# Editing a minibinder against 4a-hydroxytetrahydrobiopterin dehydratase

The target is 4a-hydroxytetrahydrobiopterin dehydratase from the grass family, Poaceae.

Target sequence: MEGRTLLRDQAAPSASAPTGRSASQATGDEAAAKVELSKRSCVSCNSKDLQAMSEDSAKTLLEQVAGWEMKNEGGILKLHRAWKVKNFAKGLEFFQLVAAVAEEEGHHPDLHLVGWNNVKIDVWTHSVSGLTDNDFILAAKINELKLGELLSKKKATAQE

Starting binder: MYMRISIVLESDDPERILRRIELTKEFMKSFGVKEYRVIDEPDKKRKPDRVVMELERFRRFNQ

Structure prediction before any mutation:
């Protein structure tokens, strides 16, 4: 069964209290300075309250996700980061770690493995054609992954 | 919401491309993806020089 890896890691916390979080934490912007992005939870991408943030708001949050950059593709703001992995198999392992985070959060990136060792990740919210808090939350959680065994030493130095 | 995975396999050595296709197929099984597309057609007289594999996985509902 495909879902075993993701379900094993979480004790179904979203199932036990899903409604209590949406009222006060949906925007998060009033309290964002006091809560680290990696400790926040993504909200549903299908919520009609979800809207693309301004470029200025995105630039402020970008300071909290080291190694990520903002890019504009066809008028759509996206977060982008690239890594160099040790080999192709390690790139695929990286994707499995990212997929586990994405499934847990219910928010998914675009993943690219180019050549044999270049991993590139784009994060954006399709329903608003732009960036939301969810994108920065996901980027911060990807930054928390223990990637040392997967990455070339050169990239590890840049992250530290 | 969905996750799109794009894997670009380019090499002067077609045997390396074929090996990486097999690694990607094994990844697909563990990831639960059953389908992929090959966008660039390799030279049919020789082993492939470049292959782009696109894997699609739609977001599951969290209910």
């Amino acid at each position: 069964m495909e879902g075993r890896t993701l379900l094993r890691d979480q004790a179904a916390p979203s199932a036990s209290a899903p409604t209590g979080r949406s009222a006060s934490q949906a925007t998060g912007d009033e309290a964002a300075a006091k809560v680290e992005l990696s400790k926040r939870s993504c909200v549903s991408c299908n919520s009609k309250d979800l809207q693309a943030m301004s470029e200025d708001s995105a630039k402020t949050l970008l300071e909290q996700v080291a190694g990520w950059e903002m890019k504009n593709e066809g008028g759509i703001l996206k977060l982008h980061r690239a890594w160099k992995v040790k080999n192709f198999a390690k790139g695929l392992e990286f994707f499995q770690l990212v997929a586990a985070v994405a499934e847990e959060e219910g928010h998914h990136p675009d993943l690219h493995l180019v050549g044999w060792n270049n991993v590139k990740i784009d994060v954006w919210t399709h329903s608003v054609s732009g960036l939301t808090d969810n994108d920065f939350i996901l980027a911060a959680k990807i930054n928390e992954l223990k990637l040392g065994e997967l990455l070339s030493k050169k990239k590890a130095t840049a992250q530290e | 919401m969905y996750m799109r995975i794009s894997i670009v396999l380019e090499s002067d050595d077609p045997e390396r491309i074929l090996r990486r296709i097999e690694l990607t197929k094994e990844f697909m099984k563990s990831f639960g993806v059953k389908e992929y597309r090959v966008i660039d057609e390799p030279d049919k007289k020789r082993k492939p020089d470049r292959v782009v594999m696109e894997l699609e996985r739609f977001r599951r509902f969290n209910q």

Every structure and binding outcome here is a computational prediction, not a measurement.

## V8I+R20L+F31M

Q: Which way does V8I+R20L+F31M move predicted binding?

A: Downward, so the starting design remains the running best. Binder Ile8 keeps valine's contacts and adds a backbone hydrogen bond to target Gly115, while Leu20, like the arginine it replaces, rests against target Phe88 and Trp116. Loop position 31 trades target Ala99 for Gln96. The pose shifts, and binder Arg57 loses its salt bridge to target Glu103. These losses may outweigh the new bond, but no single edit can be blamed.

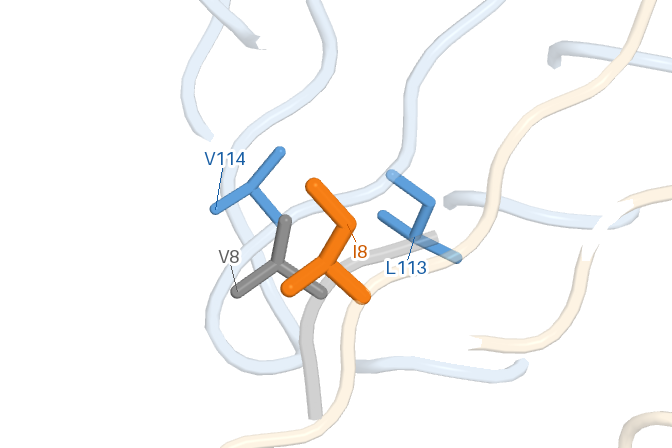
V8I near target Leu113 and Val114, with the old side chain gray, the new one orange and target residues blue. Each close-up shows one of several predicted models, with close polar atoms joined by dashes; the discussion ignores those that don't recur across predictions.

## M3I+R20L

Q: A colleague thinks M3I+R20L binds more poorly than the running best. Do the predictions agree?

A: Yes, predicted binding is weaker, and the mutant is dropped. On the binder's first strand, Ile3 keeps target Ala99 and Leu111 but lacks methionine's reach to His108 and Pro109. Binder Phe27 also leaves target Phe95, though Arg59 gains a salt bridge to target Glu103. Helix position 20 keeps its partners. R20L appears in both weaker mutants, which makes it suspect without proving it harmful.

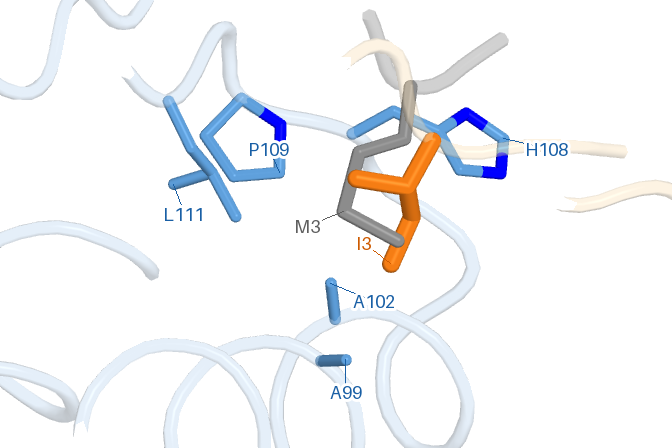
M3I beside target Ala99, Ala102, His108, Pro109 and Leu111.

## M1N+Y2G

Q: How does M1N+Y2G affect the bound state?

A: It is predicted to be stabilised, and this mutant becomes the running best. The binder's N-terminal Met1 and Tyr2 only graze the target around His108 and His126. Asn1 has no lasting contact, Gly2 just brushes target His108, and the pose shifts. Removing bulky groups that contribute little may let the binder settle more comfortably.

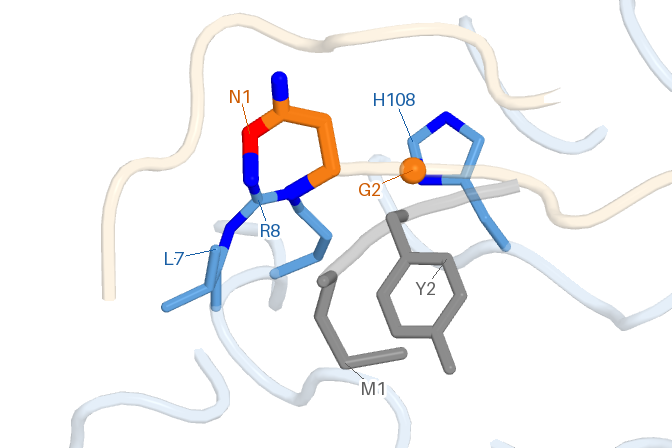
M1N+Y2G with target Leu7, Arg8 and His108, the old binder overlaid on the new pose.

## M3I+P14L+D49L

Q: Does M3I+P14L+D49L make the binder stick better?

A: Yes, predicted binding improves, and all three edits are carried forward. Binder position 3 keeps target Ala99 and His108 and exchanges Pro109 for Leu111. The pose shifts: binder Val8 gains a backbone hydrogen bond to target Gly115, while Ile7 leaves target Leu113.

Binder positions 14, in the helix, and 49, in the third strand, make no lasting target contact before or after. Leucine generally suits helices better than proline and strands better than aspartate, so the fold may benefit. Since M3I also appears in a weaker mutant, it cannot simply take the credit.

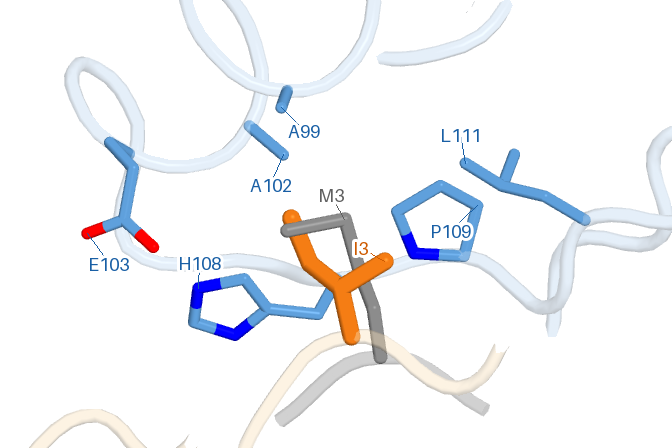
M3I among target Ala99, Ala102, Glu103, His108, Pro109 and Leu111.

## R4N+I7F

Q: In which direction does R4N+I7F change predicted binding?

A: It deteriorates, and the running best stands. Binder Asn4 keeps the backbone pairing with target Leu111 and adds a hydrogen bond to Asp110. Further along the strand, Phe7 meets target Leu92, Phe95 and Leu113 but gives up isoleucine's contact with Phe88. The ring may fit this hydrophobic patch awkwardly, or losing arginine's charge near target Asp110 may matter. Extra contacts do not guarantee a better design.

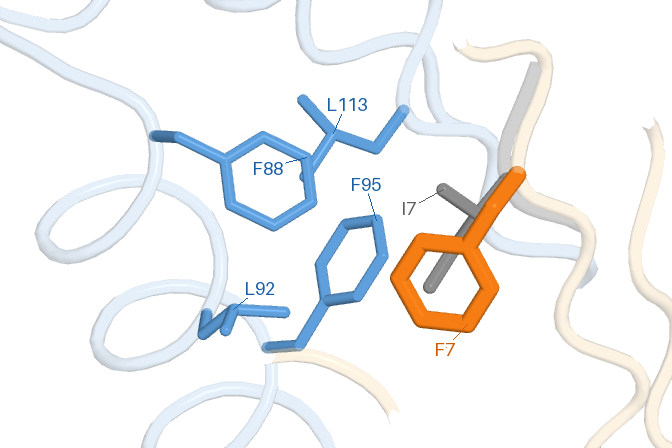
I7F with target Phe88, Leu92, Phe95 and Leu113, the old binder overlaid on the new pose.

## R4K+S6T

Q: My colleague expects R4K+S6T to bind more poorly than the running best. Is that so?

A: No, predicted binding is comparable, and the edits are not kept. Binder position 4 still pairs with target Leu111, and position 6 with Leu111 and Leu113. These are backbone hydrogen bonds, which conservative side-chain swaps can easily preserve. Binder Val8 loses its bond to target Gly115 at no evident cost.

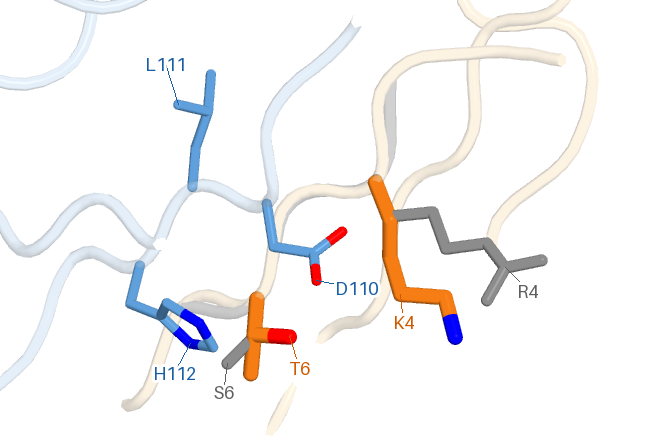
R4K+S6T alongside target Asp110, Leu111 and His112.

## I5Y

Q: What does I5Y do to the bound state?

A: It is predicted to be strongly destabilised, so isoleucine stays. Binder Tyr5 touches the same target residues as Ile5, Phe95 and Leu111, so the contacts alone do not explain the drop. This hydrophobic site between a target helix and strand probably has little tolerance for a larger ring with a polar hydroxyl.

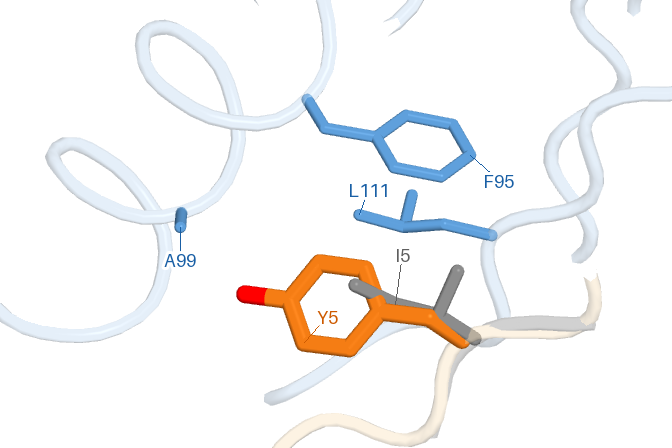
I5Y next to target Phe95, Ala99 and Leu111.

## D40K

Q: Does D40K help the binder hold on to the target?

A: No, predicted binding stays roughly where it was, and the edit is set aside. Neither aspartate nor lysine in this binder loop makes lasting target contact, which probably explains why reversing the charge matters so little.

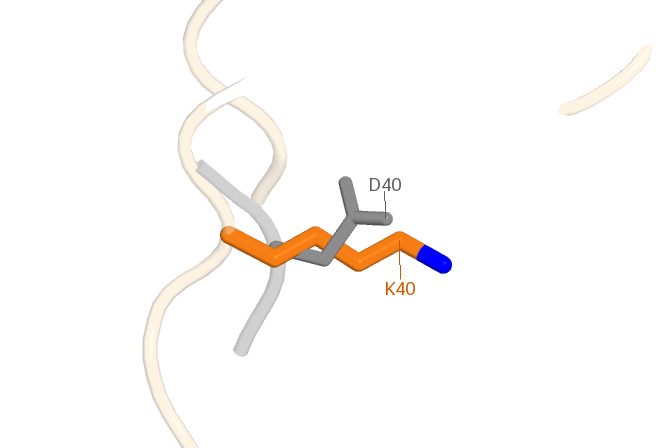
D40K, with no target residue close enough to be drawn.

## I5E+S6T+L9A

Q: Which way does predicted binding go with I5E+S6T+L9A?

A: Sharply downward, and the mutant is discarded. No reliable bound arrangement emerges, so its contacts are unknown. In the running best, binder Ile5 lies against target Phe95 and Leu111, and Leu9 against target Phe88. Glutamate would bring a charge into the first site, and alanine would shrink the contact at the second. Both are likelier culprits than S6T, which is tolerated alongside R4K.

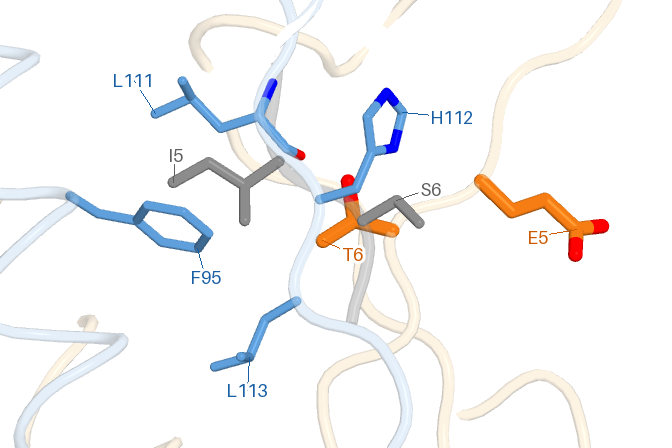
I5E and S6T overlaid on the earlier pose, near target Phe95, Leu111, His112 and Leu113.

## I3L+I5Q+R57K

Q: Is my colleague right that I3L+I5Q+R57K binds more poorly than the running best?

A: Yes, it is predicted to be far weaker, with no dependable pose, and it is dropped. The edits alter binder Ile3, which meets target Ala99, His108 and Leu111; the hydrophobic Ile5; and Arg57, the salt-bridge partner of target Glu103. Their effects cannot be separated, but glutamine fits a pattern: every mutant with a polar group at binder position 5 fares much worse.

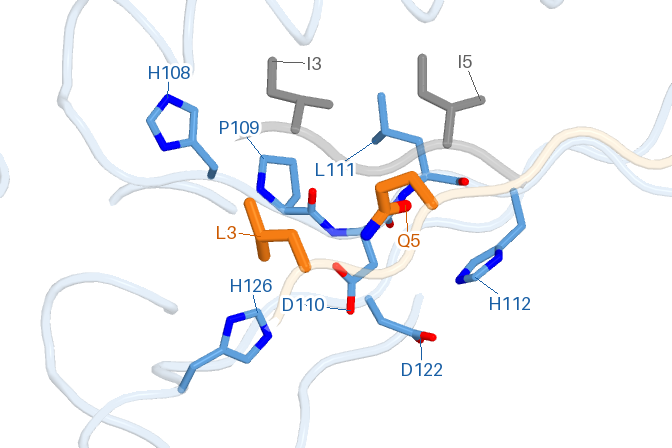
I3L and I5Q overlaid on the earlier pose, with target residues including His108, Pro109, Asp110, Leu111 and His112.

## R4K+V38L

Q: How would you describe the effect of R4K+V38L on the bound state?

A: It is essentially unaltered in the prediction, so the running best stays. Binder Lys4 preserves the positive charge and the backbone bond to target Leu111. Position 38, on the binder's second strand, has no lasting target contact as either valine or leucine.

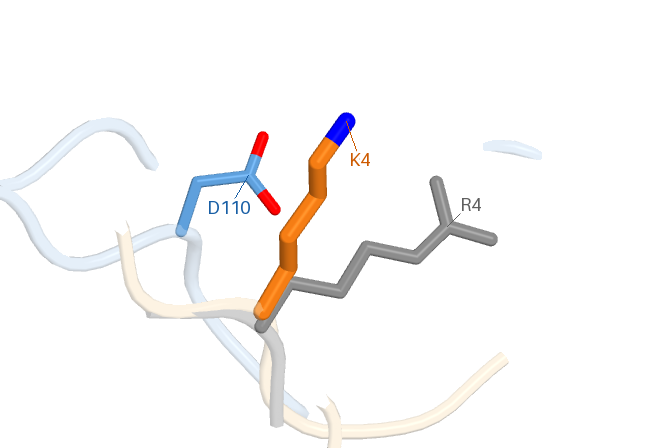
R4K near target Asp110.

## S6T

Q: Does S6T alone make the binder stick better?

A: No, predicted binding is about the same, and serine stays. Binder Thr6 makes the same backbone bonds to target Leu111 and Leu113. Threonine generally favors strands, but its extra methyl group brings no apparent benefit here.

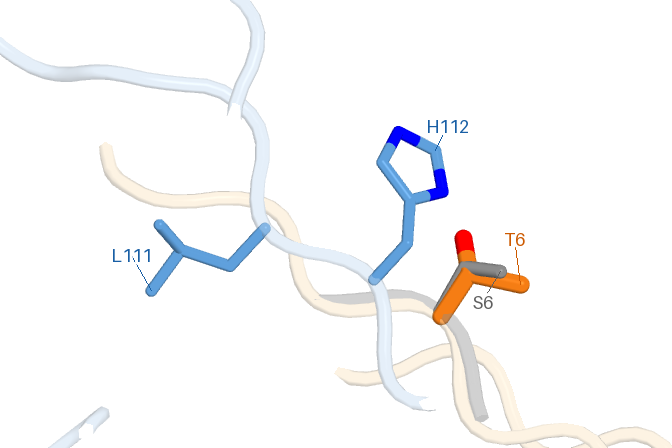
S6T beside target Leu111 and His112.

## K34L

Q: Does K34L move predicted binding up or down?

A: Neither, and the edit is not kept. This position on the binder's second strand makes no lasting target contact before or after, so the added hydrophobic side chain seems to have nothing on the target to grip.

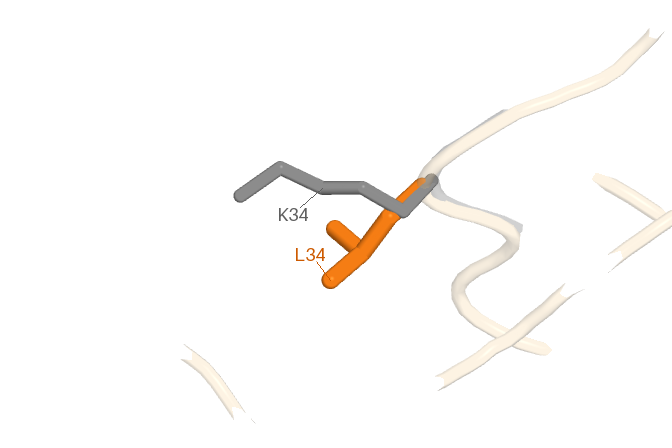
K34L, with no target residue within drawing range.

## L9F+F27E

Q: A colleague suspects L9F+F27E binds more poorly than the running best. What is your view?

A: Predicted binding is comparable, and neither edit is carried forward. Binder Phe9 keeps target Phe88 and also reaches Trp116. In the binder's helix, Phe27 lies against target Leu92, Phe95 and Gln96, whereas Glu27 keeps Leu92, loses Phe95 and forms a backbone hydrogen bond to Gln96.

Binder Ile3 and Ile7 gain contacts, while Ser30 and Phe31 let go of target Gln96 and Val8 loses its bond to target Gly115. Gains and losses may cancel, so neither edit is shown to be neutral alone.

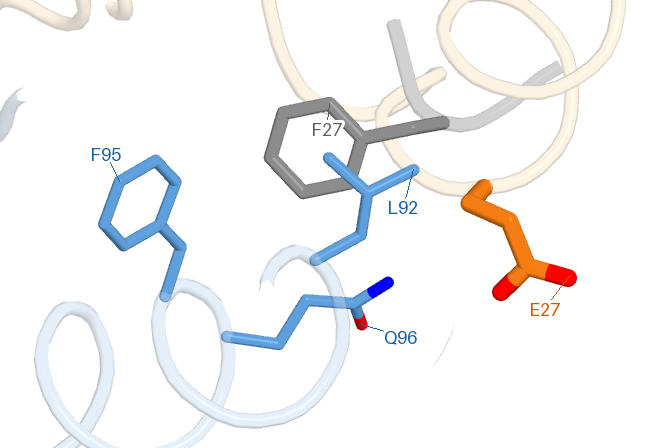
F27E facing target Leu92, Phe95 and Gln96.

## S30Q

Q: What is the impact of S30Q on the bound state?

A: Little change is predicted, and serine stays. From the loop after the binder's helix, both residues hydrogen-bond to target Gln96. The longer polar side chain appears to do the same job.

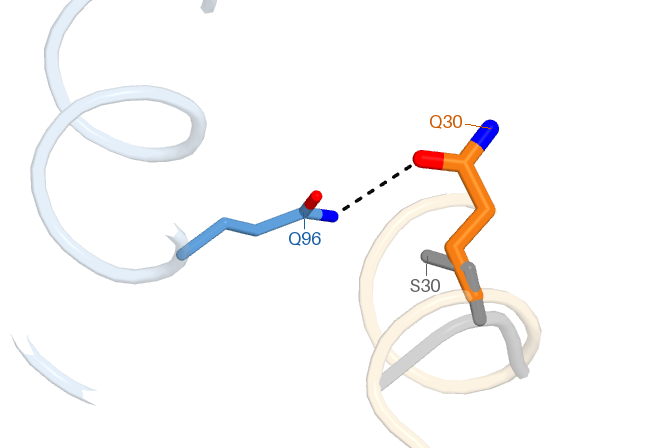
S30Q near target Gln96.

## G32A

Q: Does G32A make the binder hold the target better?

A: Yes, predicted binding improves, giving a new running best. Position 32, at the start of the binder's second strand, has no lasting target contact with either residue. Elsewhere, binder Ile3 gains target Ala102, Ile7 gains target Leu113, and Leu23 gains target Ala89. Binder Phe27 leaves target Phe95, and the hydrogen bonds from binder Val8 and Ser30 to target Gly115 and Gln96 disappear. Alanine restricts the backbone more than glycine, so it may act indirectly by steadying the binder's shape.

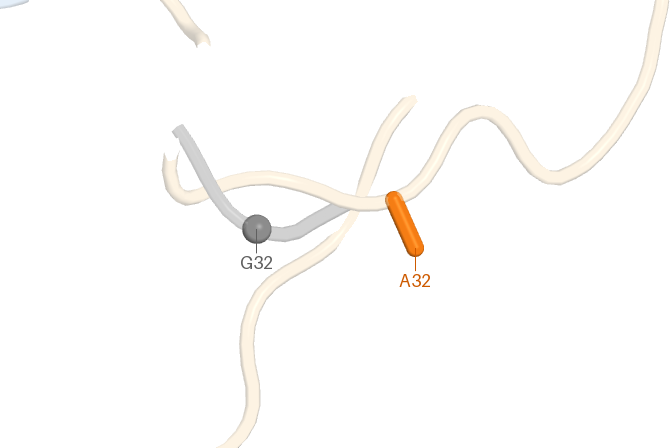
G32A with the old binder overlaid on the new pose, and no target residue near enough to be drawn.

## S6T

Q: With Ala32 now in the binder, which way does S6T move predicted binding?

A: There is no clear change, and the running best stands. Binder Thr6 keeps its backbone bonds to target Leu111 and Leu113 and now also touches His112. The pose shifts, with binder Ile7 gaining target Phe95 and Phe27 losing target Gln96. Again, serine and threonine look interchangeable.

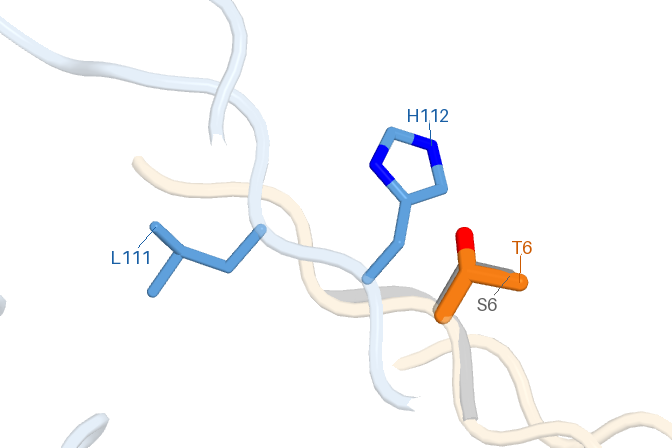
S6T next to target Leu111 and His112.

## The resulting design

The overall best carries M1N+Y2G+M3I+P14L+G32A+D49L. It is predicted to bind far better than the start, with a confidently modelled interface.

Final binder: NGIRISIVLESDDLERILRRIELTKEFMKSFAVKEYRVIDEPDKKRKPLRVVMELERFRRFNQ

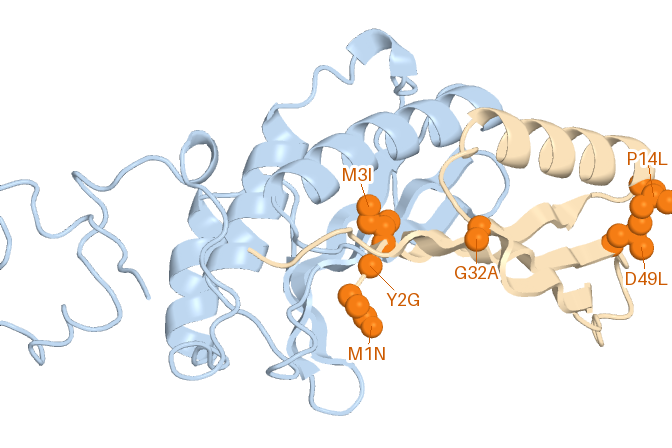
The final complex, with the target pale blue, the binder pale orange and side chains that differ from the start as orange spheres.

## What this target wants

The predictions favor a binder strand that pairs with the target's own, through backbone bonds from binder positions 4, 6 and 8 to target Leu111 and Leu113. Arginine or lysine serves at position 4, and serine or threonine at 6.

The alternating positions favor aliphatic side chains. Binder Ile3 meets target Ala99, Ala102 and Leu111; Ile5 meets target Phe95 and Leu111; Ile7 meets target Phe88 and Leu113; and Leu9 also meets target Phe88. Position 5 looks especially demanding.

The binder's helix and following loop cover the target's helical face, largely with hydrophobic groups. Binder Leu23, Thr24 and Phe27 gather around target Leu92, Met28 lies against target Phe95 and Gln96, and Phe31 against target Ala99. Arginines complete the modelled interface: binder Arg20 rests on target Phe88 and Trp116, Arg57 forms a salt bridge with target Glu103, and Arg59 hydrogen-bonds to target His108.

The predictions argue against tyrosine and probably other polar residues at binder position 5 and, more tentatively, against phenylalanine at 7, leucine at 20 and a bulky N-terminus. They also favor looking beyond the contact surface, since most of the retained edits sit at positions with little or no target contact.